Student: The target is the N-glycosidase YbiA: MDDEPLLFYRVGDEFGEFSNFAAYPIRVDGKRWPTSEHYFQAQKFARAKDASKHVEAIRTVRSPMVAARMGRDRKRPLRRDWESVKDQVMMKALRAKFEQHADLRALLLSTGERELVEHTVNDRYWADGGDGSGKNKLGRLLMRLRDELRA

The starting minibinder is: MTVRERIEELMREYIEELKKPVSNDLRFEAIDEVAEILEEAGVPLAEANLIEEEKKAELERRFGPMPR

Structure prediction before any mutation:
């Protein structure tokens, strides 16, 4: 059966639940995070000088857009190994999100074997770059998680 | 004034400032302030996310793509 790729990006659109910005709190490392985006951005600083200050500042803002901006702030000390761990950090956040919310687990499984694509011009690593040329790492991790949850 | 009216007024002010040669930081400041208004007003996070996303999209249409 030929199913079209499932494109997602905005929290307000169909399958917006797959966005890291979606309001599905997760519990990871003994703490509550308002969204998977908060966890992901905070881990950029988890091993840096004054790590607990930066991590708590990001965890305690409400908006995931604010958390994302804080994670891009070059004045914060990015951990030296970030590029080597970022996929693992994302996958840990996604596992928590889809395992801790039964409705999300069911939604992810309901996508069957469809290709999942984060569709935006704004990112070529996590997303498809808008034209399909990006790496779509978020979609690839979601598809891997879907396979893991099915087993 | 309703929360929605406050946000529209704020957006108009930022849009006027963004017509000047200013840094990209101003667009993020606008969204930060929208987020603060929504939090202060007690709007639930899921609803606040939709509004913040709407206003970010409005800035993107006028001034080009913004990082996620």
């Amino acid at each position: 059966m030929d199913d079209e790729p499932l494109l997602f990006y905005r929290v307000g659109d169909e399958f917006g639940e797959f966005s890291n910005f979606a309001a599905y709190p997760i519990r990871v490392d003994g703490k509550r995070w308002p969204t998977s985006e908060h966890y992901f951005q905070a881990q950029k600083f988890a091993r840096a000088k004054d790590a607990s200050k930066h991590v708590e500042a990001i965890r305690t803002v409400r908006s995931p857009m604010v958390a994302a901006r804080m994670g891009r702030d070059r004045k914060r000390p990015l951990r030296r190994d970030w590029e080597s761990v970022k996929d693992q950090v994302m996958m840990k956040a996604l596992r928590a999100k889809f395992e801790q919310h039964a409705d999300l687990r069911a939604l992810l499984l309901s996508t069957g074997e469809r290709e999942l694509v984060e569709h935006t011009v704004n990112d070529r690593y996590w997303a498809d770059g808008g034209d399909g040329s990006g790496k779509n790492k978020l979609g690839r991790l979601l598809m891997r998680l879907r396979d893991e949850l099915r087993a | 004034m309703t929360v929605r009216e406050r946000i529209e007024e704020l957006m108009r002010e930022y849009i006027e400032e963004l017509k000047k040669p200013v840094s990209n930081d101003l667009r993020f400041e606008a969204i930060d302030e929208v987020a603060e208004i929504l939090e202060e007003a007690g709007v639930p996070l899921a609803e606040a996310n939709l509004i913040e996303e709407e206003k970010k999209a409005e800035l993107e249409r006028r001034f080009g793509p913004m990082p996620r």

Tutor: All structures and binding effects discussed here are computed, with none measured.

Student: In the binder's second helix, A35 only grazes target R62, S63 and V66. What does A35->I do?

Tutor: It comes out behind in the prediction. Isoleucine rests against target S63 and V66, but binder F28, I31 and D32 lose packing with target R72, M65 and R69, respectively. The extra bulk may shift the helix.

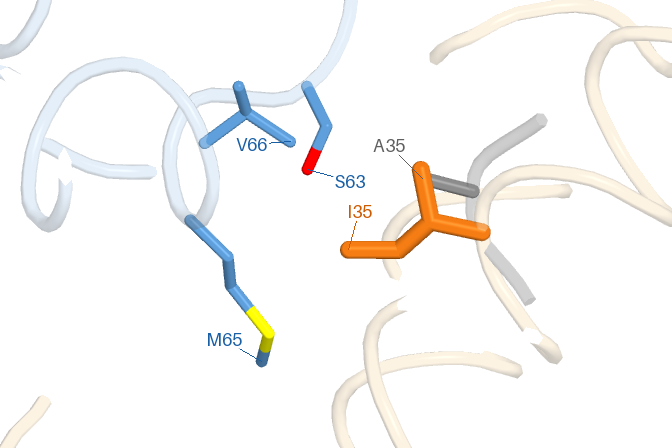
A35->I near target S63, M65 and V66, with the old side chain gray, the new one orange and target residues blue. Throughout, dashed lines are the polar contacts of just the one model drawn; a bond that most other predictions lack is treated as absent in the text.

Student: E53, in the third helix, lies against target R10, V11 and M65 and hydrogen-bonds to the backbone of V11 and G12. And E53->Y?

Tutor: Predicted affinity decreases. Tyrosine keeps the packing and adds target Y9 and F21, while binder R68 reaches target W126. The backbone hydrogen bonds vanish, however, and probably matter more.

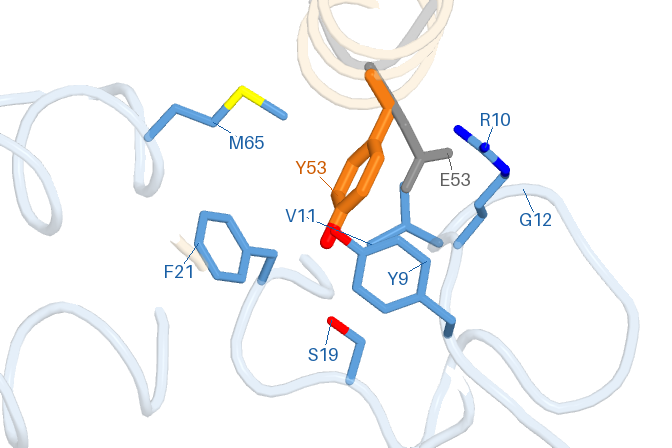
E53->Y beside target Y9 through G12, F21 and M65.

Student: What about L45->K, where that helix meets target A23 and R62?

Tutor: The design is far inferior by the score, with no reliable binding mode. Lysine likely suits this nonpolar contact poorly, and brings positive charge near the target's arginine.

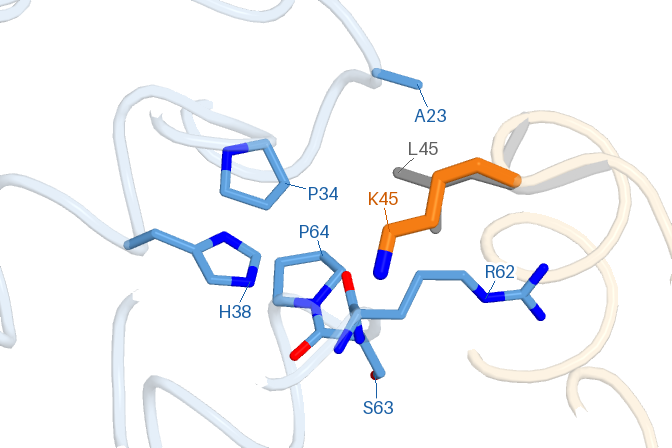
L45->K, overlaid on the earlier pose, near target A23, R62 and P64.

Student: In the binder's tail, the backbone of M66 hydrogen-bonds to target N122. How does M66->Y fare?

Tutor: It falls behind in the prediction. That bond survives, but binder P67 and R68 let go of target R72, so the ring may displace the tail.

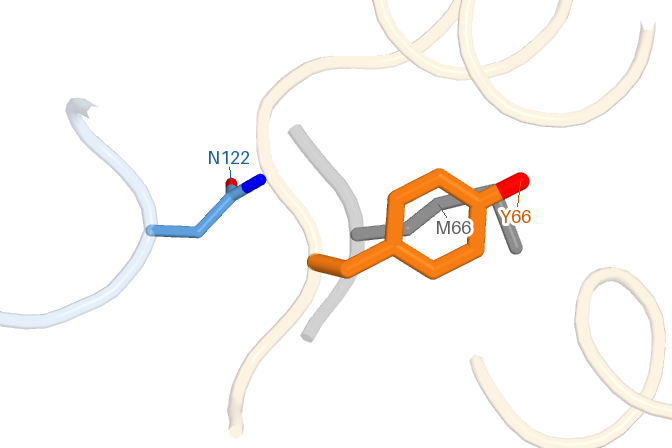
M66->Y beside target N122.

Student: Consider P44->Y, N49->F, P65->Q and M66->L together. Loop residue P44 brushes target R62, and N49 touches target P64 and hydrogen-bonds to F21's backbone. In the tail, P65 meets target V121 and M66 bonds to target N122.

Tutor: Predicted affinity decreases sharply, and the binder has no convincing placement. Crowding by the rings or looser loops without proline could be responsible, but no mutation can be singled out.

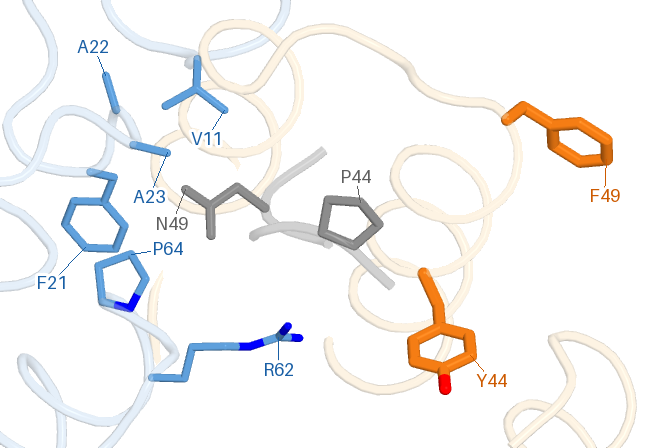
N49->F and P44->Y, overlaid on the earlier pose, near target F21, R62 and P64.

Student: What if A35->I, at the light contact with target R62, S63 and V66, comes with E8->D, which has no stable target contact in the first helix?

Tutor: The pair comes out ahead in the prediction and becomes the best design so far. I35 meets target S63, and the neighboring packing is lost as before. The contacts don't explain why adding E8->D reverses the result.

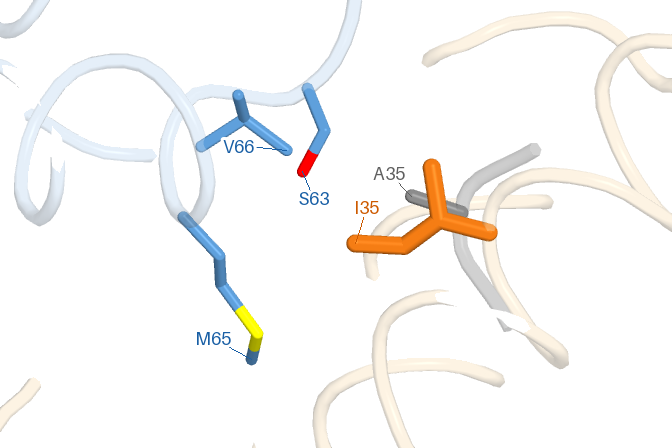
A35->I near target S63, M65 and V66.

Student: On that design, what does N49->I do to the third-helix site touching target P64 and bonding to F21's backbone?

Tutor: Predicted affinity increases, so I49 is carried forward. It gives up the hydrogen bond but nestles among target V11, A23 and P64. That nonpolar patch seems to prefer a branched hydrocarbon to an amide.

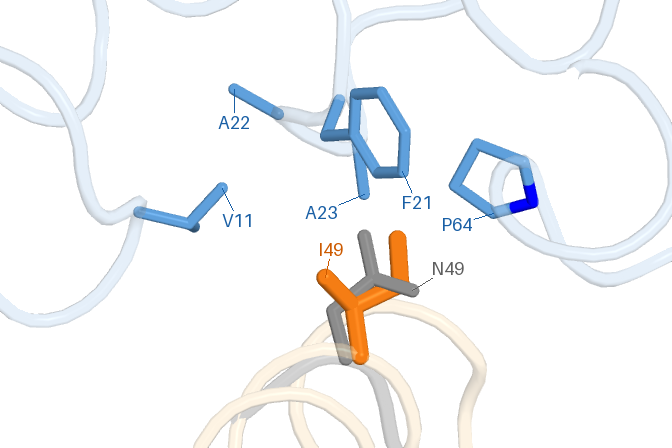
N49->I among target V11, F21, A23 and P64.

Student: How about L45->A with E53->L? L45 contacts target A23 and R62, while E53 contacts target R10 and V11 and bonds to the V11 and G12 backbone.

Tutor: This lands far behind in the prediction, without a dependable pose. Alanine offers less packing and leucine's side chain cannot hydrogen-bond, so either could be costly.

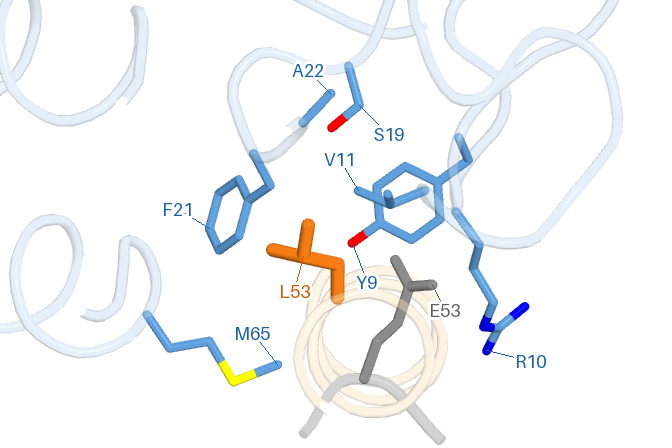
E53->L, overlaid on the earlier pose, near target R10, V11 and M65.

Student: Neither I7 in the first helix nor E58 in the third steadily touches the target. What of I7->V with E58->L?

Tutor: Predicted affinity is essentially unchanged, plausibly because both remain off the interface. Neither is kept.

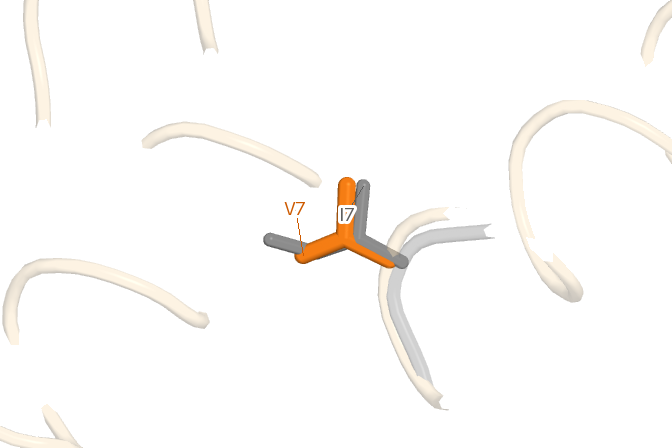
I7->V, with no target residue close enough to show.

Student: F28, in the second helix, leans on target R69, and I49 on target V11, A23 and P64. What happens with F28->Y and I49->V?

Tutor: The result is inferior by the score. Y28 retains target R69 and binder I35 gains target V66, but V49 misses target A23. Valine may be too short, though tyrosine could also contribute.

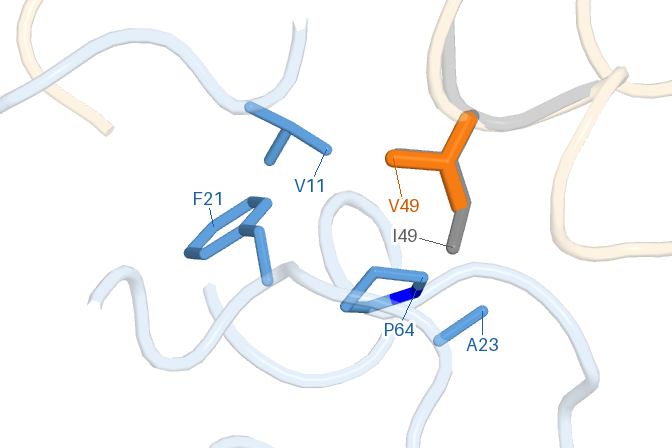
I49->V near target V11, A23 and P64.

Student: V22 is in a loop without lasting target contact, and K56, in the third helix, rests on target M65. And V22->P with K56->Q?

Tutor: Together they are superior by the score, giving a new best design so far. Q56 keeps target M65 and binder I35 gains target V66, although binder R68 loses its salt bridge to target E118. Proline may stiffen the loop, or removing a positive charge may suit this arginine-rich surface.

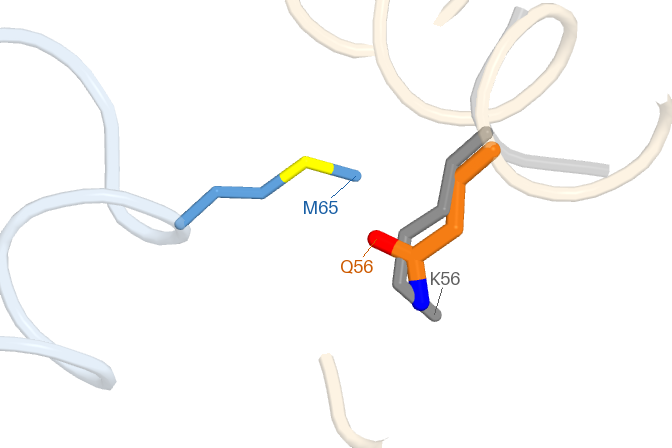
K56->Q beside target M65.

Student: Does E9->A matter, at a first-helix position with no regular target contact?

Tutor: It is about level in the prediction and isn't adopted. Alanine stays clear of the target too, and binder R68 regains its bridge to target E118 without evident benefit.

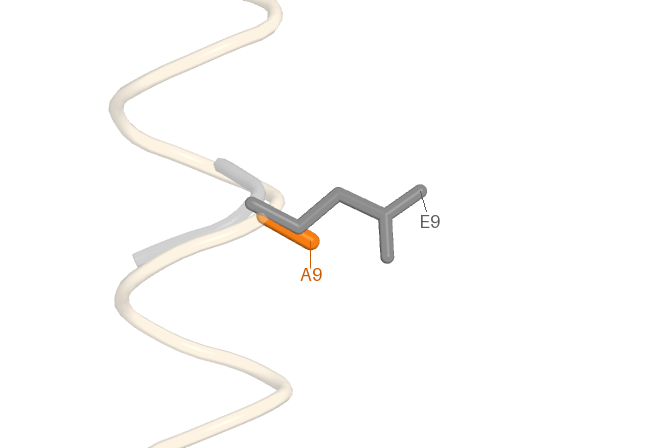
E9->A, with no target residue in range.

Student: Take L38->I, E53->M, E60->Q and M66->A. L38 skims target R62, and E53 has its packing and backbone bonds along target R10 to G12. E60 forms a salt bridge with target R10, and both E60 and M66 hydrogen-bond to target N122.

Tutor: Predicted affinity decreases greatly, and no trustworthy pose emerges. Removing both glutamates near target R10 is a plausible cause, but the effects can't be separated.

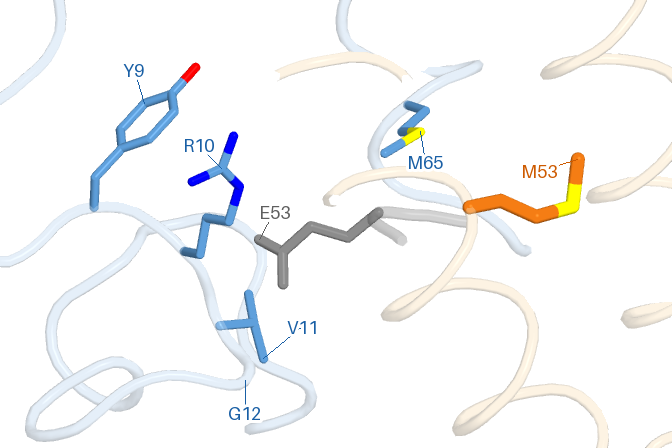
E53->M, overlaid on the earlier pose, near target R10, V11 and G12.

Student: What about S23->T, at a loop position that doesn't consistently reach the target?

Tutor: The design is comparable by the score, so serine stays. Threonine is chemically similar and makes no stable target contact either.

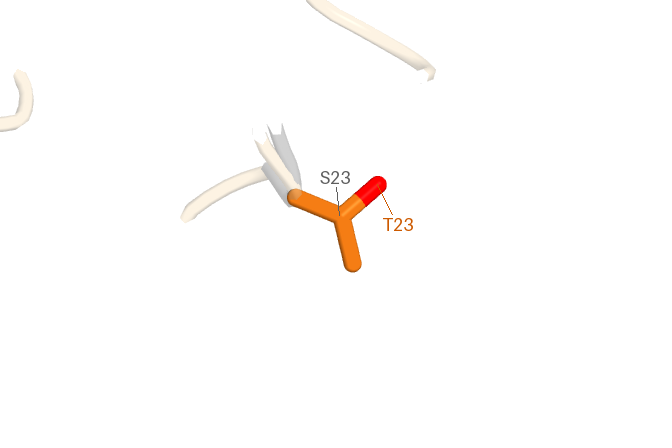
S23->T, with no target residue near enough to draw.

Student: In the third helix, A46 just reaches target A23, and A57 just reaches target R10. How do A46->F and A57->M do?

Tutor: They come out behind in the prediction. M57 settles against target R10, while F46 still hardly meets target A23. These contacts leave the decline unexplained.

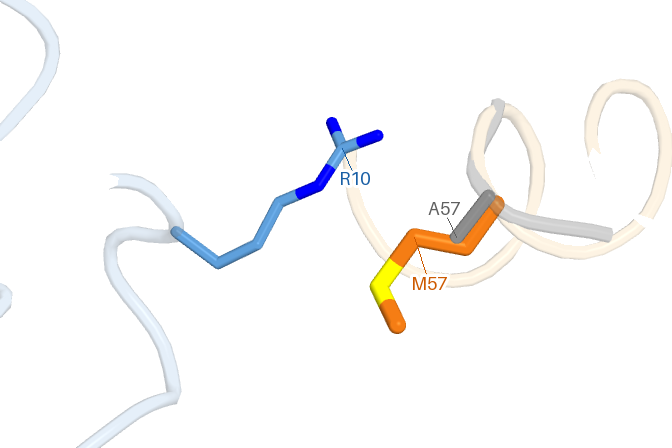
A57->M beside target R10.

Student: And E53->A with R68->P? E53 holds the target's R10 to G12 loop. The terminal R68 lies against target Y9 and F21 and hydrogen-bonds to S19 and the Y9 backbone, while its own backbone bonds to target R72.

Tutor: That is far inferior by the score. A53 only brushes the target, and P68 keeps just the bond to target R72. Binder A57 gains target R10, but binder L45 loses target A23. Stripping both polar anchors likely accounts for the drop, in unknown shares.

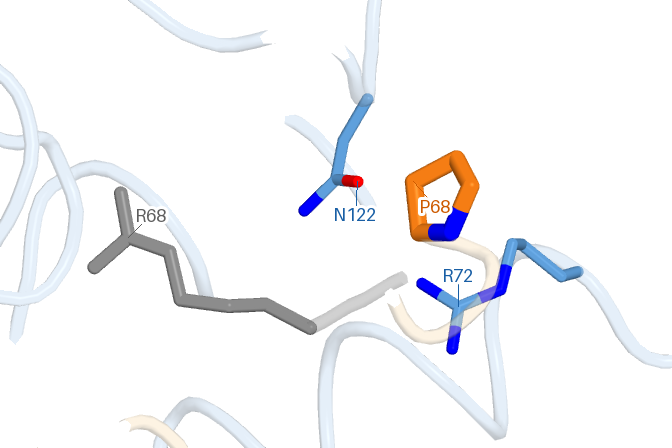
R68->P near target R72 and N122, with the old binder overlaid on the new pose.

Student: F28 rests on target R69, and nearby D32 forms a salt bridge with it. What do F28->E and D32->E give?

Tutor: Predicted affinity decreases, even though E28 pairs with target R72 and E32 both bridges to and lies against target R69. Exposed salt bridges may not repay the loss of an aromatic ring against arginine, but neither mutation is isolated.

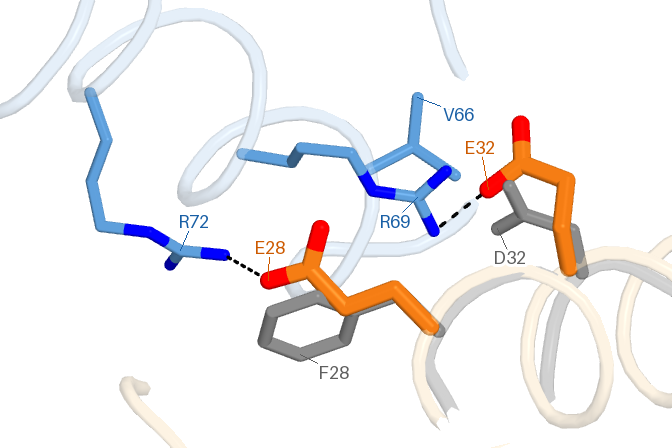
F28->E and D32->E near target V66, R69 and R72.

Student: What does the reversal I49->N do, with isoleucine sitting among target V11, A23 and P64?

Tutor: It ends up behind in the prediction. Asparagine recovers its bond to target F21, and binder R68 its bridge to target E118, but packing on target V11 and A23 disappears. Nonpolar coverage again appears more valuable here.

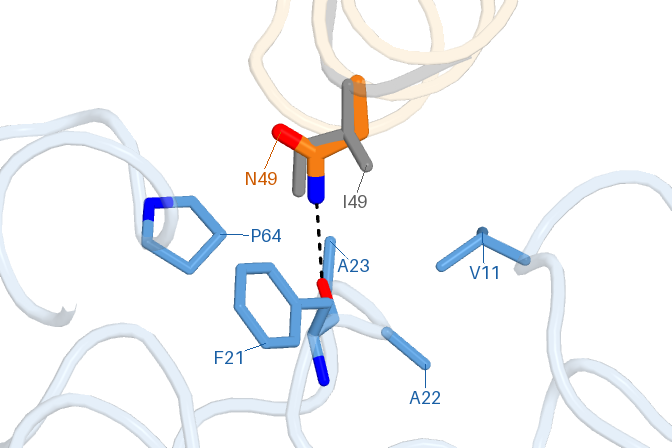
I49->N among target V11, F21, A23 and P64.

Student: Consider P21->G, N24->E, A48->S and Q56->H. P21, in a loop, and N24, in the second helix, lack steady target contacts. A48 grazes target R62, and Q56 rests on target M65.

Tutor: Predicted affinity increases, and all are kept. H56 lies against target M65 and R10 and hydrogen-bonds to R10, while the other mutated residues add no contacts. Binder E53 and R68 gain target M65, and R68 regains target E118 but releases R72. Binder L45 loses target A23. Histidine's polar ring may help, though the credit belongs to the set.

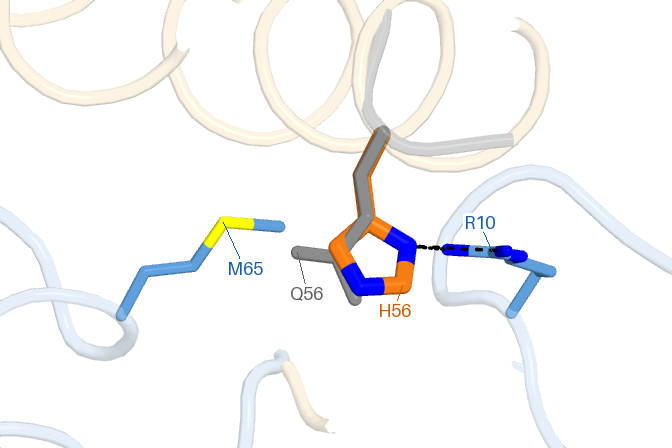
Q56->H beside target R10 and M65.

Student: Which design is best overall?

Tutor: That one, far ahead of the start in the prediction and with a confidently modelled interface: MTVRERIDELMREYIEELKKGPSEDLRFEAIDEVIEILEEAGVPLAESILIEEEKHAELERRFGPMPR

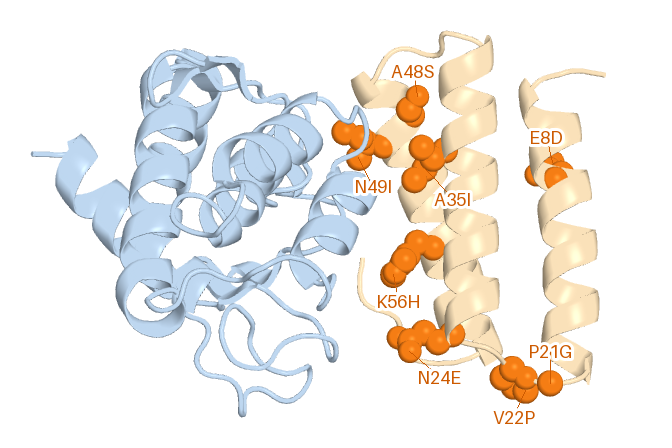
The final complex, with the target pale blue, the binder pale orange and side chains that differ from the start as orange spheres.

Student: So what does this target want from a binder?

Tutor: The predictions favor isoleucine at binder position 49, covering target V11, A23 and P64, and leucine at 45 against target R62. They favor glutamate at 53 for the backbone of target V11 and G12, since every design replacing it falls behind.

With less direct evidence, they favor binder H56 and E60 around target R10, binder F28 and D32 at target R69, and a tail ending in arginine that reaches target Y9, S19 and F21. Binder I35 is favored only in company with D8.

Avoid lysine at 45, asparagine at 49, tyrosine at 66 and trading away E53's hydrogen bonds for packing. Extra contacts alone don't ensure higher predicted affinity.